The target is a DUF3221 domain-containing protein from Bacillaceae, or possibly one domain of it, and the binder is a nanobody (VHH).

Target sequence: MKRVLLLFFLHVLLVSGCGDGEEVNFSSITGLISAKEGSRILVIENVTQEQLEQFEIDEILNKGLGSAAIWFEVEDQQLFDDLRVGEKVLVEYDMVAESYPGQSKAINIRRLEE

Starting nanobody: QVQLQESGGGLVQAGGSLRLSCAASGSTFSILSMGWYRQAPGKEREQVAGISIFGSTNYADSVKGRFTISRDNDTVYLQMNSLKPEDTAVYYCAAGTSFRFKEESYFDYWGQGTQVTVSS

The site of interest on the target spans helical residues Q49, L52, E53, Q54 and D81, strand residues L32, I33, S34, K36 and G86, and loop residues F55, E56, L83, R84 and V85. Numbering runs sequentially along each chain and follows no antibody scheme.

Every structure here, and every gain, loss or tie, is computed rather than measured. Each mutant is made from the incumbent, the best design so far, and compared with it.

Does the F29->S + R100->K mutant bind the target more tightly than the starting nanobody?

Prediction: No; binding is weaker. CDR1 loses an aromatic ring, while CDR3 trades one positive side chain for another. Neither design can be placed reliably on the target, so contacts offer no explanation, and the effects of the two changes cannot be separated.

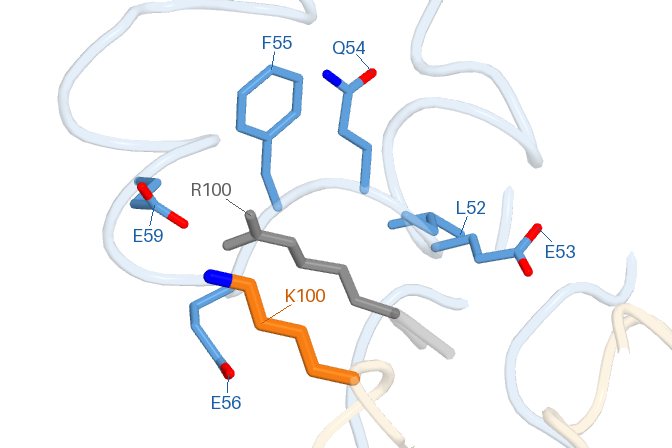
R100->K near target L52, E53, Q54, F55, E56 and E59, with the old side chain gray, the new one orange and target residues blue. Only one of the repeated predictions is pictured each time, with dashes for its possible hydrogen bonds; some don't hold up in repeat predictions, and the text doesn't count them.

What is the call on F54->Y: keep, cut, or indifferent?

Prediction: Cut; binding worsens. The change adds a hydroxyl to a CDR2 ring, making it longer and more polar. The binding geometry is uncertain before and after, so there is no telling what that hydroxyl meets.

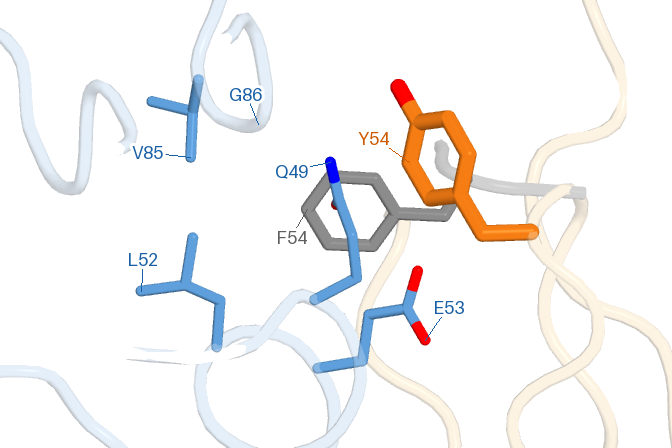
F54->Y with target Q49, L52, E53, V85 and G86.

Does F54->T raise, lower, or preserve binding to the target?

Prediction: It lowers binding. Here the same ring gives way to a small, branched, polar side chain. There is still no trustworthy pose, but the two losses together suggest that phenylalanine does something useful at this position.

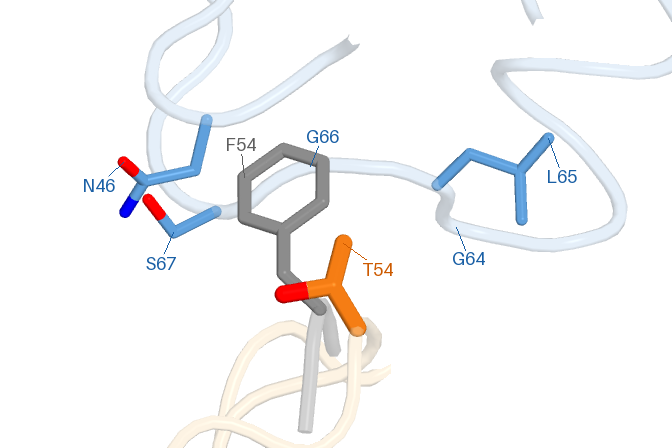
F54->T, with the old binder laid onto the new pose, beside target N46, G64, L65, G66 and S67.

Does F99->V make this nanobody a weaker binder?

Prediction: Yes, a weaker binder. Valine keeps this CDR3 position hydrophobic but has less reach and surface than phenylalanine. With neither design settled on the target, the loss cannot be traced to a contact.

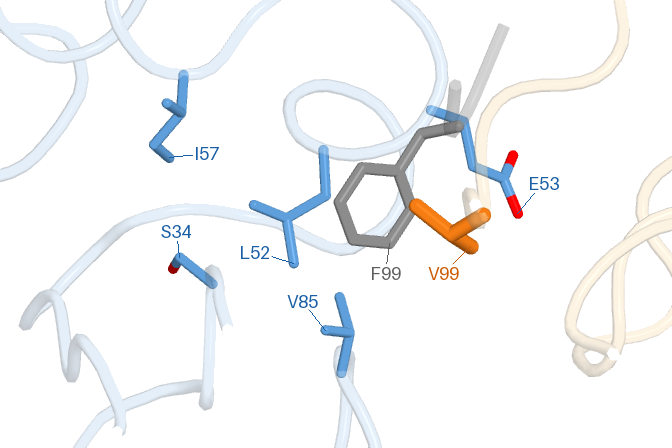
F99->V with target S34, L52, E53, I57 and V85.

Would ordering S56->R + T97->S give a better binder than the incumbent?

Prediction: No, a worse binder. CDR2 gains a long, positive side chain and CDR3 loses a methyl group. Placement remains too uncertain to show which change matters, and the starting nanobody is still the incumbent.

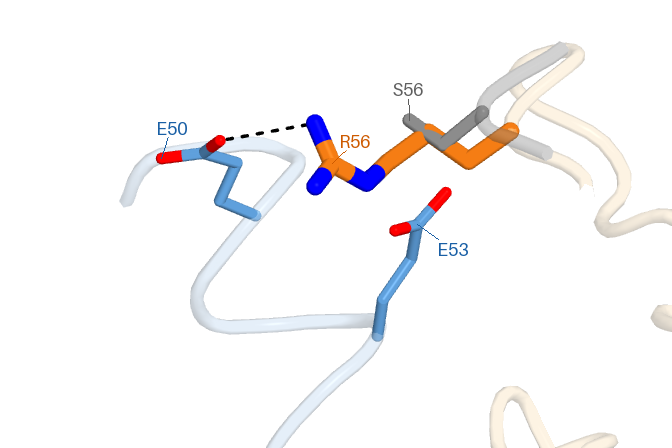
S56->R beside target E50 and E53.

How does binding shift, if at all, with L32->G + R100->K?

Prediction: It shifts sharply upward, and this mutant becomes the incumbent. The nanobody now takes up a well-defined position. In CDR3, K100 lies against target E53, Q54 and E56 and forms a salt bridge with E56, a natural match for this acidic stretch. In CDR1, G32 only grazes target V85.

Removing the leucine may give the loop room to approach. The changes arrive together, however, and R100->K has also appeared in a losing pair, so neither can take sole credit.

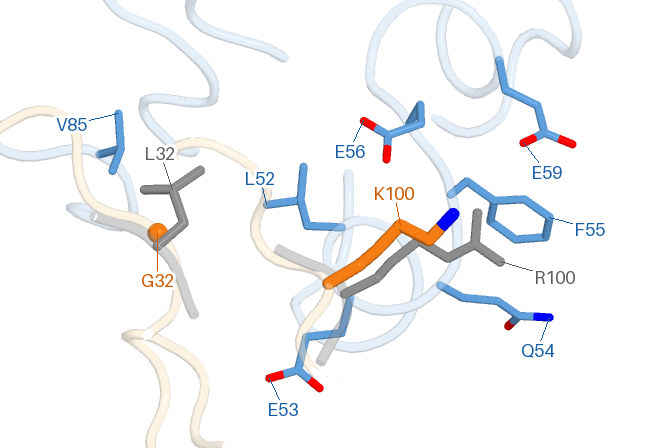
L32->G + R100->K with target L52, E53, Q54, F55, E56, E59 and V85.

Does the G32->Q mutant bind more tightly than the incumbent?

Prediction: No; binding is much weaker. Glycine sits at the edge of target V85, and with glutamine in its place the defined pose disappears. Leucine at this position also went with uncertain placement, which suggests that there is little room for a side chain, or that the loop needs glycine's backbone freedom.

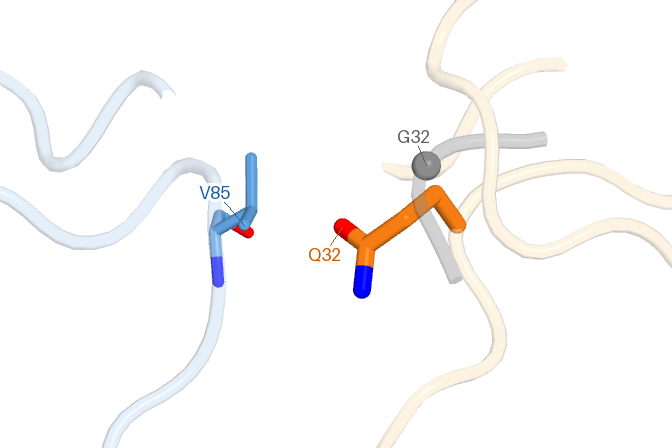
G32->Q beside target V85.

Keep, cut, or indifferent: what is the call on K100->H?

Prediction: Indifferent; binding is about flat, and the incumbent stays. The salt bridge to target E56 goes, but histidine still rests on E53 and Q54, adds contact with F55 and hydrogen-bonds to the F55 backbone. Binder F99 also picks up target E53. These gains may offset the lost ion pair, so a full positive charge seems dispensable here.

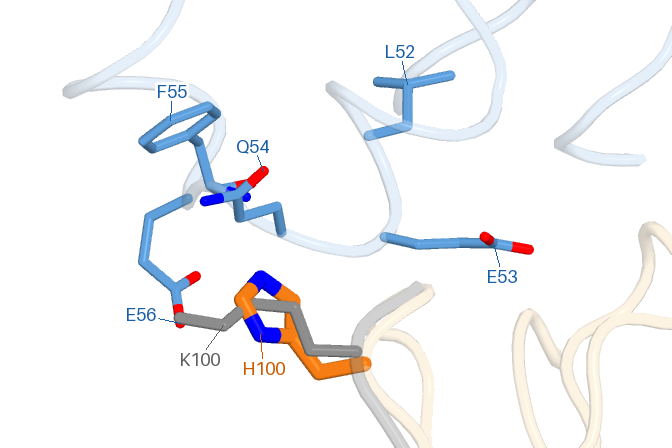
K100->H with target L52, E53, Q54, F55 and E56.

Does K100->Q raise, lower, or preserve binding?

Prediction: It raises binding, and Q100 is carried forward. Like histidine, glutamine lies against target E53, Q54 and F55. It also keeps a link to E56, with a hydrogen bond replacing lysine's salt bridge. A plausible reading is that the neutral amide does best because it reaches both F55 and E56, whereas lysine and histidine each engage just one.

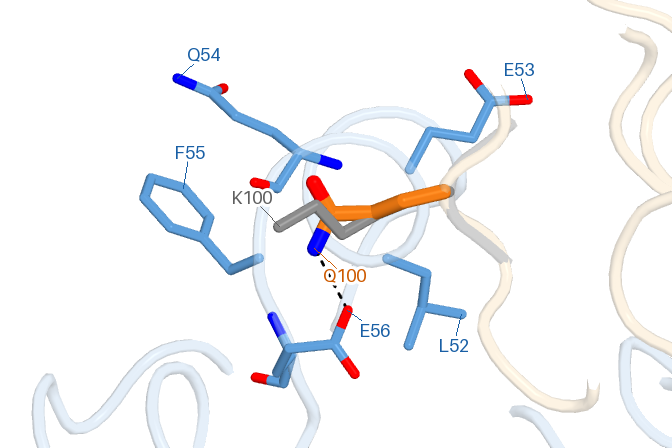
K100->Q with target L52, E53, Q54, F55 and E56.

Might F99->Y make the nanobody a weaker binder?

Prediction: Yes, a far weaker one. Binder F99 nestles among target S34, L52, V85 and G86. Tyrosine contacts L52, E53 and V85 and forms hydrogen bonds to the backbone of I33, S34 and G86. Meanwhile binder F29 leaves target D82 and L83 and meets K36.

The new hydrogen bonds may not repay the cost of stripping water from the hydroxyl, or the longer side chain may nudge CDR1 out of place. Extra polar contacts do not guarantee a better design.

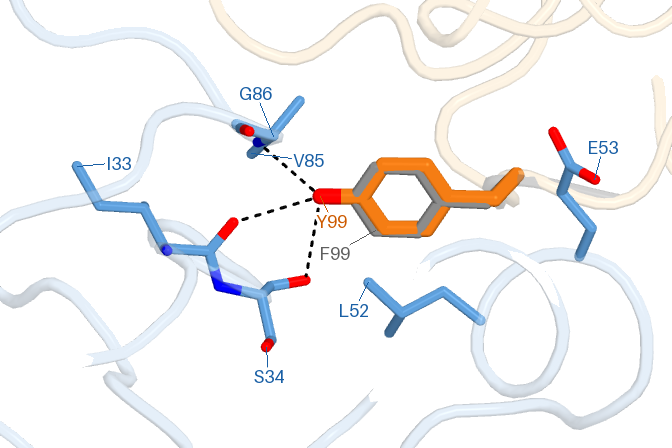
F99->Y with target I33, S34, L52, E53, V85 and G86.

Would ordering F54->L give a better binder than the current one?

Prediction: No, a much worse binder. Leucine touches the same target residues as phenylalanine: Q49, L52, E53 and G86. Its backbone even adds a hydrogen bond to Q49, and binder F99 gains contact with target E53, so the contacts do not explain the drop. Since tyrosine and threonine also lost in the starting background, the position may need a flat, wholly nonpolar ring.

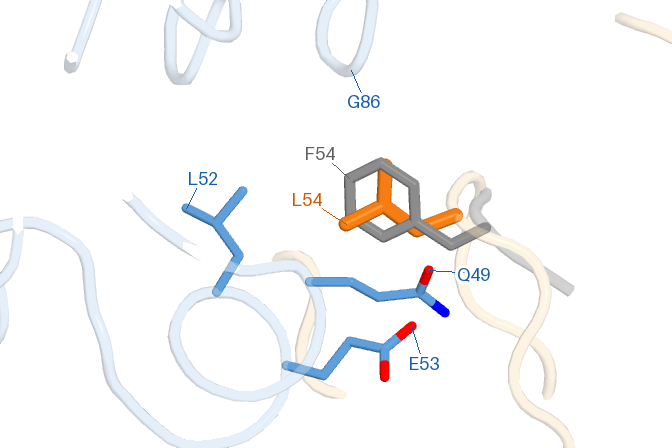
F54->L with target Q49, L52, E53 and G86.

Which way does binding move, if at all, with F101->D + Y106->G?

Prediction: It moves steeply downward. In the incumbent's CDR3, F101 leans on target E53 and Y106 on target E56. The mutant lacks both rings and can no longer be positioned with confidence. Lost packing is a likely cause, and aspartate could also be repelled by the glutamates, but the pair does not reveal which change costs more.

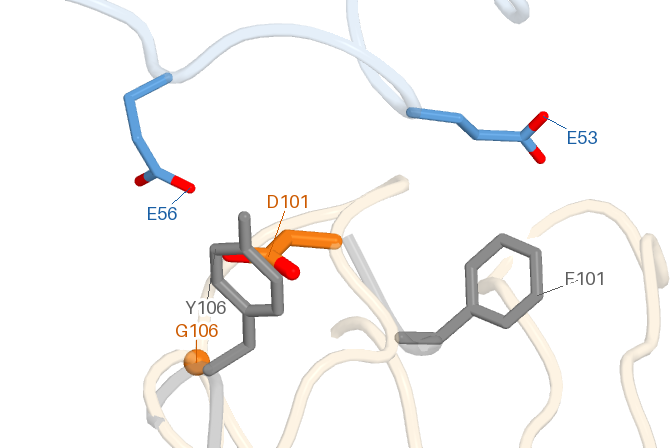
F101->D + Y106->G, with the mutant laid onto the earlier design's pose, beside target E53 and E56.

Made in the present incumbent, does F99->V give tighter binding?

Prediction: No; binding is far weaker. This change also lost in the starting nanobody, and now it is clear what the ring touches: target S34, L52, V85 and G86. With valine there is no dependable pose. Hydrophobic character alone appears insufficient, perhaps because valine is too short to span this patch.

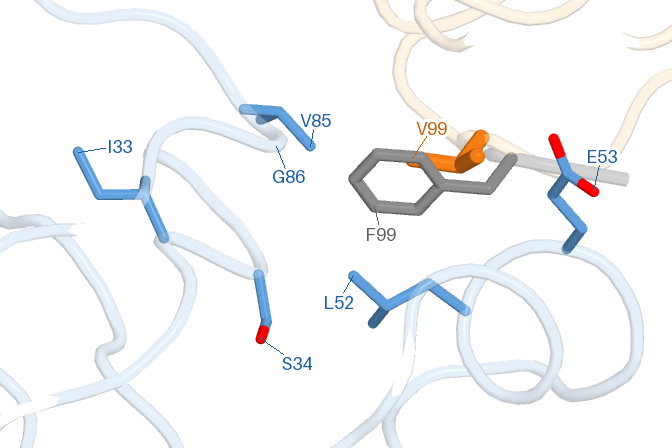
F99->V with target I33, S34, L52, E53, V85 and G86.

What is the verdict on F99->S: keep, cut, or indifferent?

Prediction: Cut; binding worsens greatly. Serine is small and polar, and offers little to replace the ring's contact with the hydrophobic target residues L52 and V85. The nanobody's placement again becomes uncertain, consistent with F99 serving as an anchor.

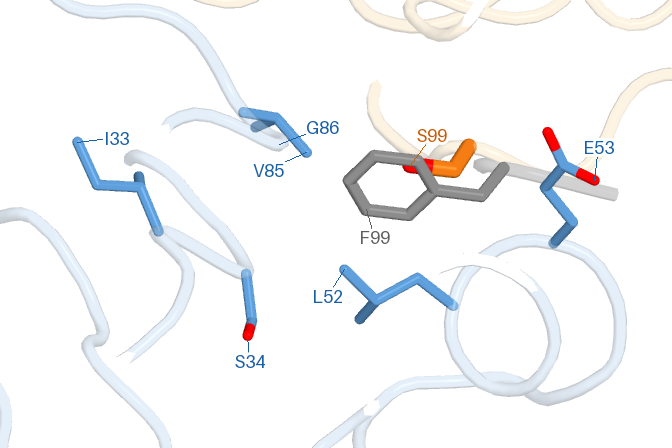
F99->S with target I33, S34, L52, E53, V85 and G86.

Does F29->S, on its own, raise, lower, or preserve binding?

Prediction: It raises binding, and S29 joins the incumbent. In CDR1, F29 lies along target D81, D82, L83 and R84, a mostly charged stretch. Serine stays against R84, adds contact with K36, and hydrogen-bonds to K36 and to the D81 backbone. The backbone-to-backbone hydrogen bond with target V85 survives.

A small hydroxyl plausibly suits these polar surroundings better than a greasy ring. The same change lost when paired with R100->K in the starting nanobody, so its value seems to depend on the rest of the design.

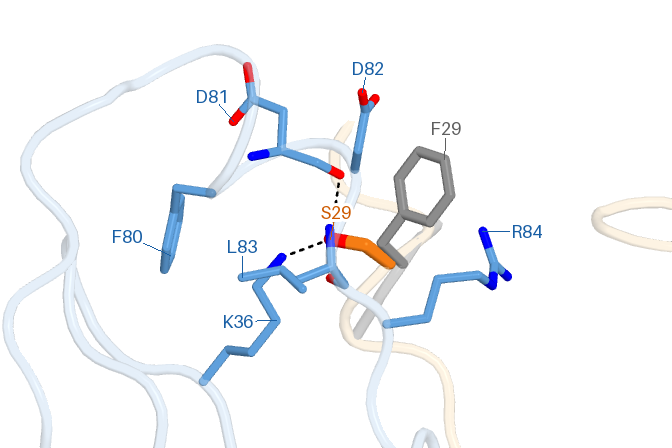
F29->S with target K36, F80, D81, D82, L83 and R84.

Does F99->A leave the nanobody a weaker binder?

Prediction: Yes, a much weaker binder. Alanine touches target L52 and E53 but gives up the ring's contacts with S34, V85 and G86. Although binder Q100 gains packing against target E56, binder S29 loses its packing against K36 and R84 and its backbone hydrogen bond with V85. The CDR3 ring therefore seems to help keep CDR1 seated as well.

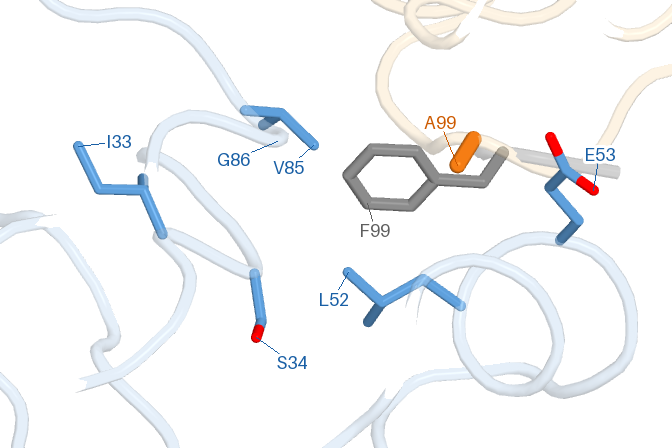
F99->A with target I33, S34, L52, E53, V85 and G86.

The best design overall carries F29->S + L32->G + R100->Q, with position 100 reached by way of lysine. It is predicted to bind far better than the starting nanobody, and its interface is modelled with confidence.

Final sequence: QVQLQESGGGLVQAGGSLRLSCAASGSTSSIGSMGWYRQAPGKEREQVAGISIFGSTNYADSVKGRFTISRDNDTVYLQMNSLKPEDTAVYYCAAGTSFQFKEESYFDYWGQGTQVTVSS

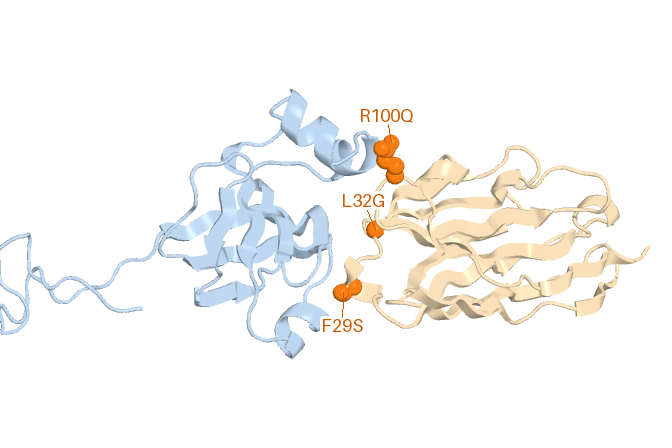
The whole final complex, with the target pale blue, the binder pale orange and the side chains that differ from the start as orange spheres.

Against this target, the predictions favor phenylalanine at binder positions 54 and 99, both lying against target L52 and G86, with F99 also reaching S34 and V85. In CDR1 they favor glycine at 32 and a small hydrogen-bonding serine at 29, facing target K36 and D81. At 100, a neutral amide that reaches target F55 and E56 is preferred to lysine or histidine.

The modelled interface has further support, though these residues were not tested singly. Binder S52 and S56 hydrogen-bond to target E53, and binder S98 to target E56, while the rings of F101 and Y106 rest on the same glutamates. Target R84 makes a hydrogen bond with the backbone of binder T28 and a salt bridge with framework D74, although the like charge of framework R71 is close by.

The predictions argue against shrinking either anchoring phenylalanine or adding a hydroxyl to it, placing a long side chain at 32, or replacing F101 and Y106 together with aspartate and glycine. They favor keeping the nonpolar rings intact and surrounding them with polar side chains that fit the target's charged surface.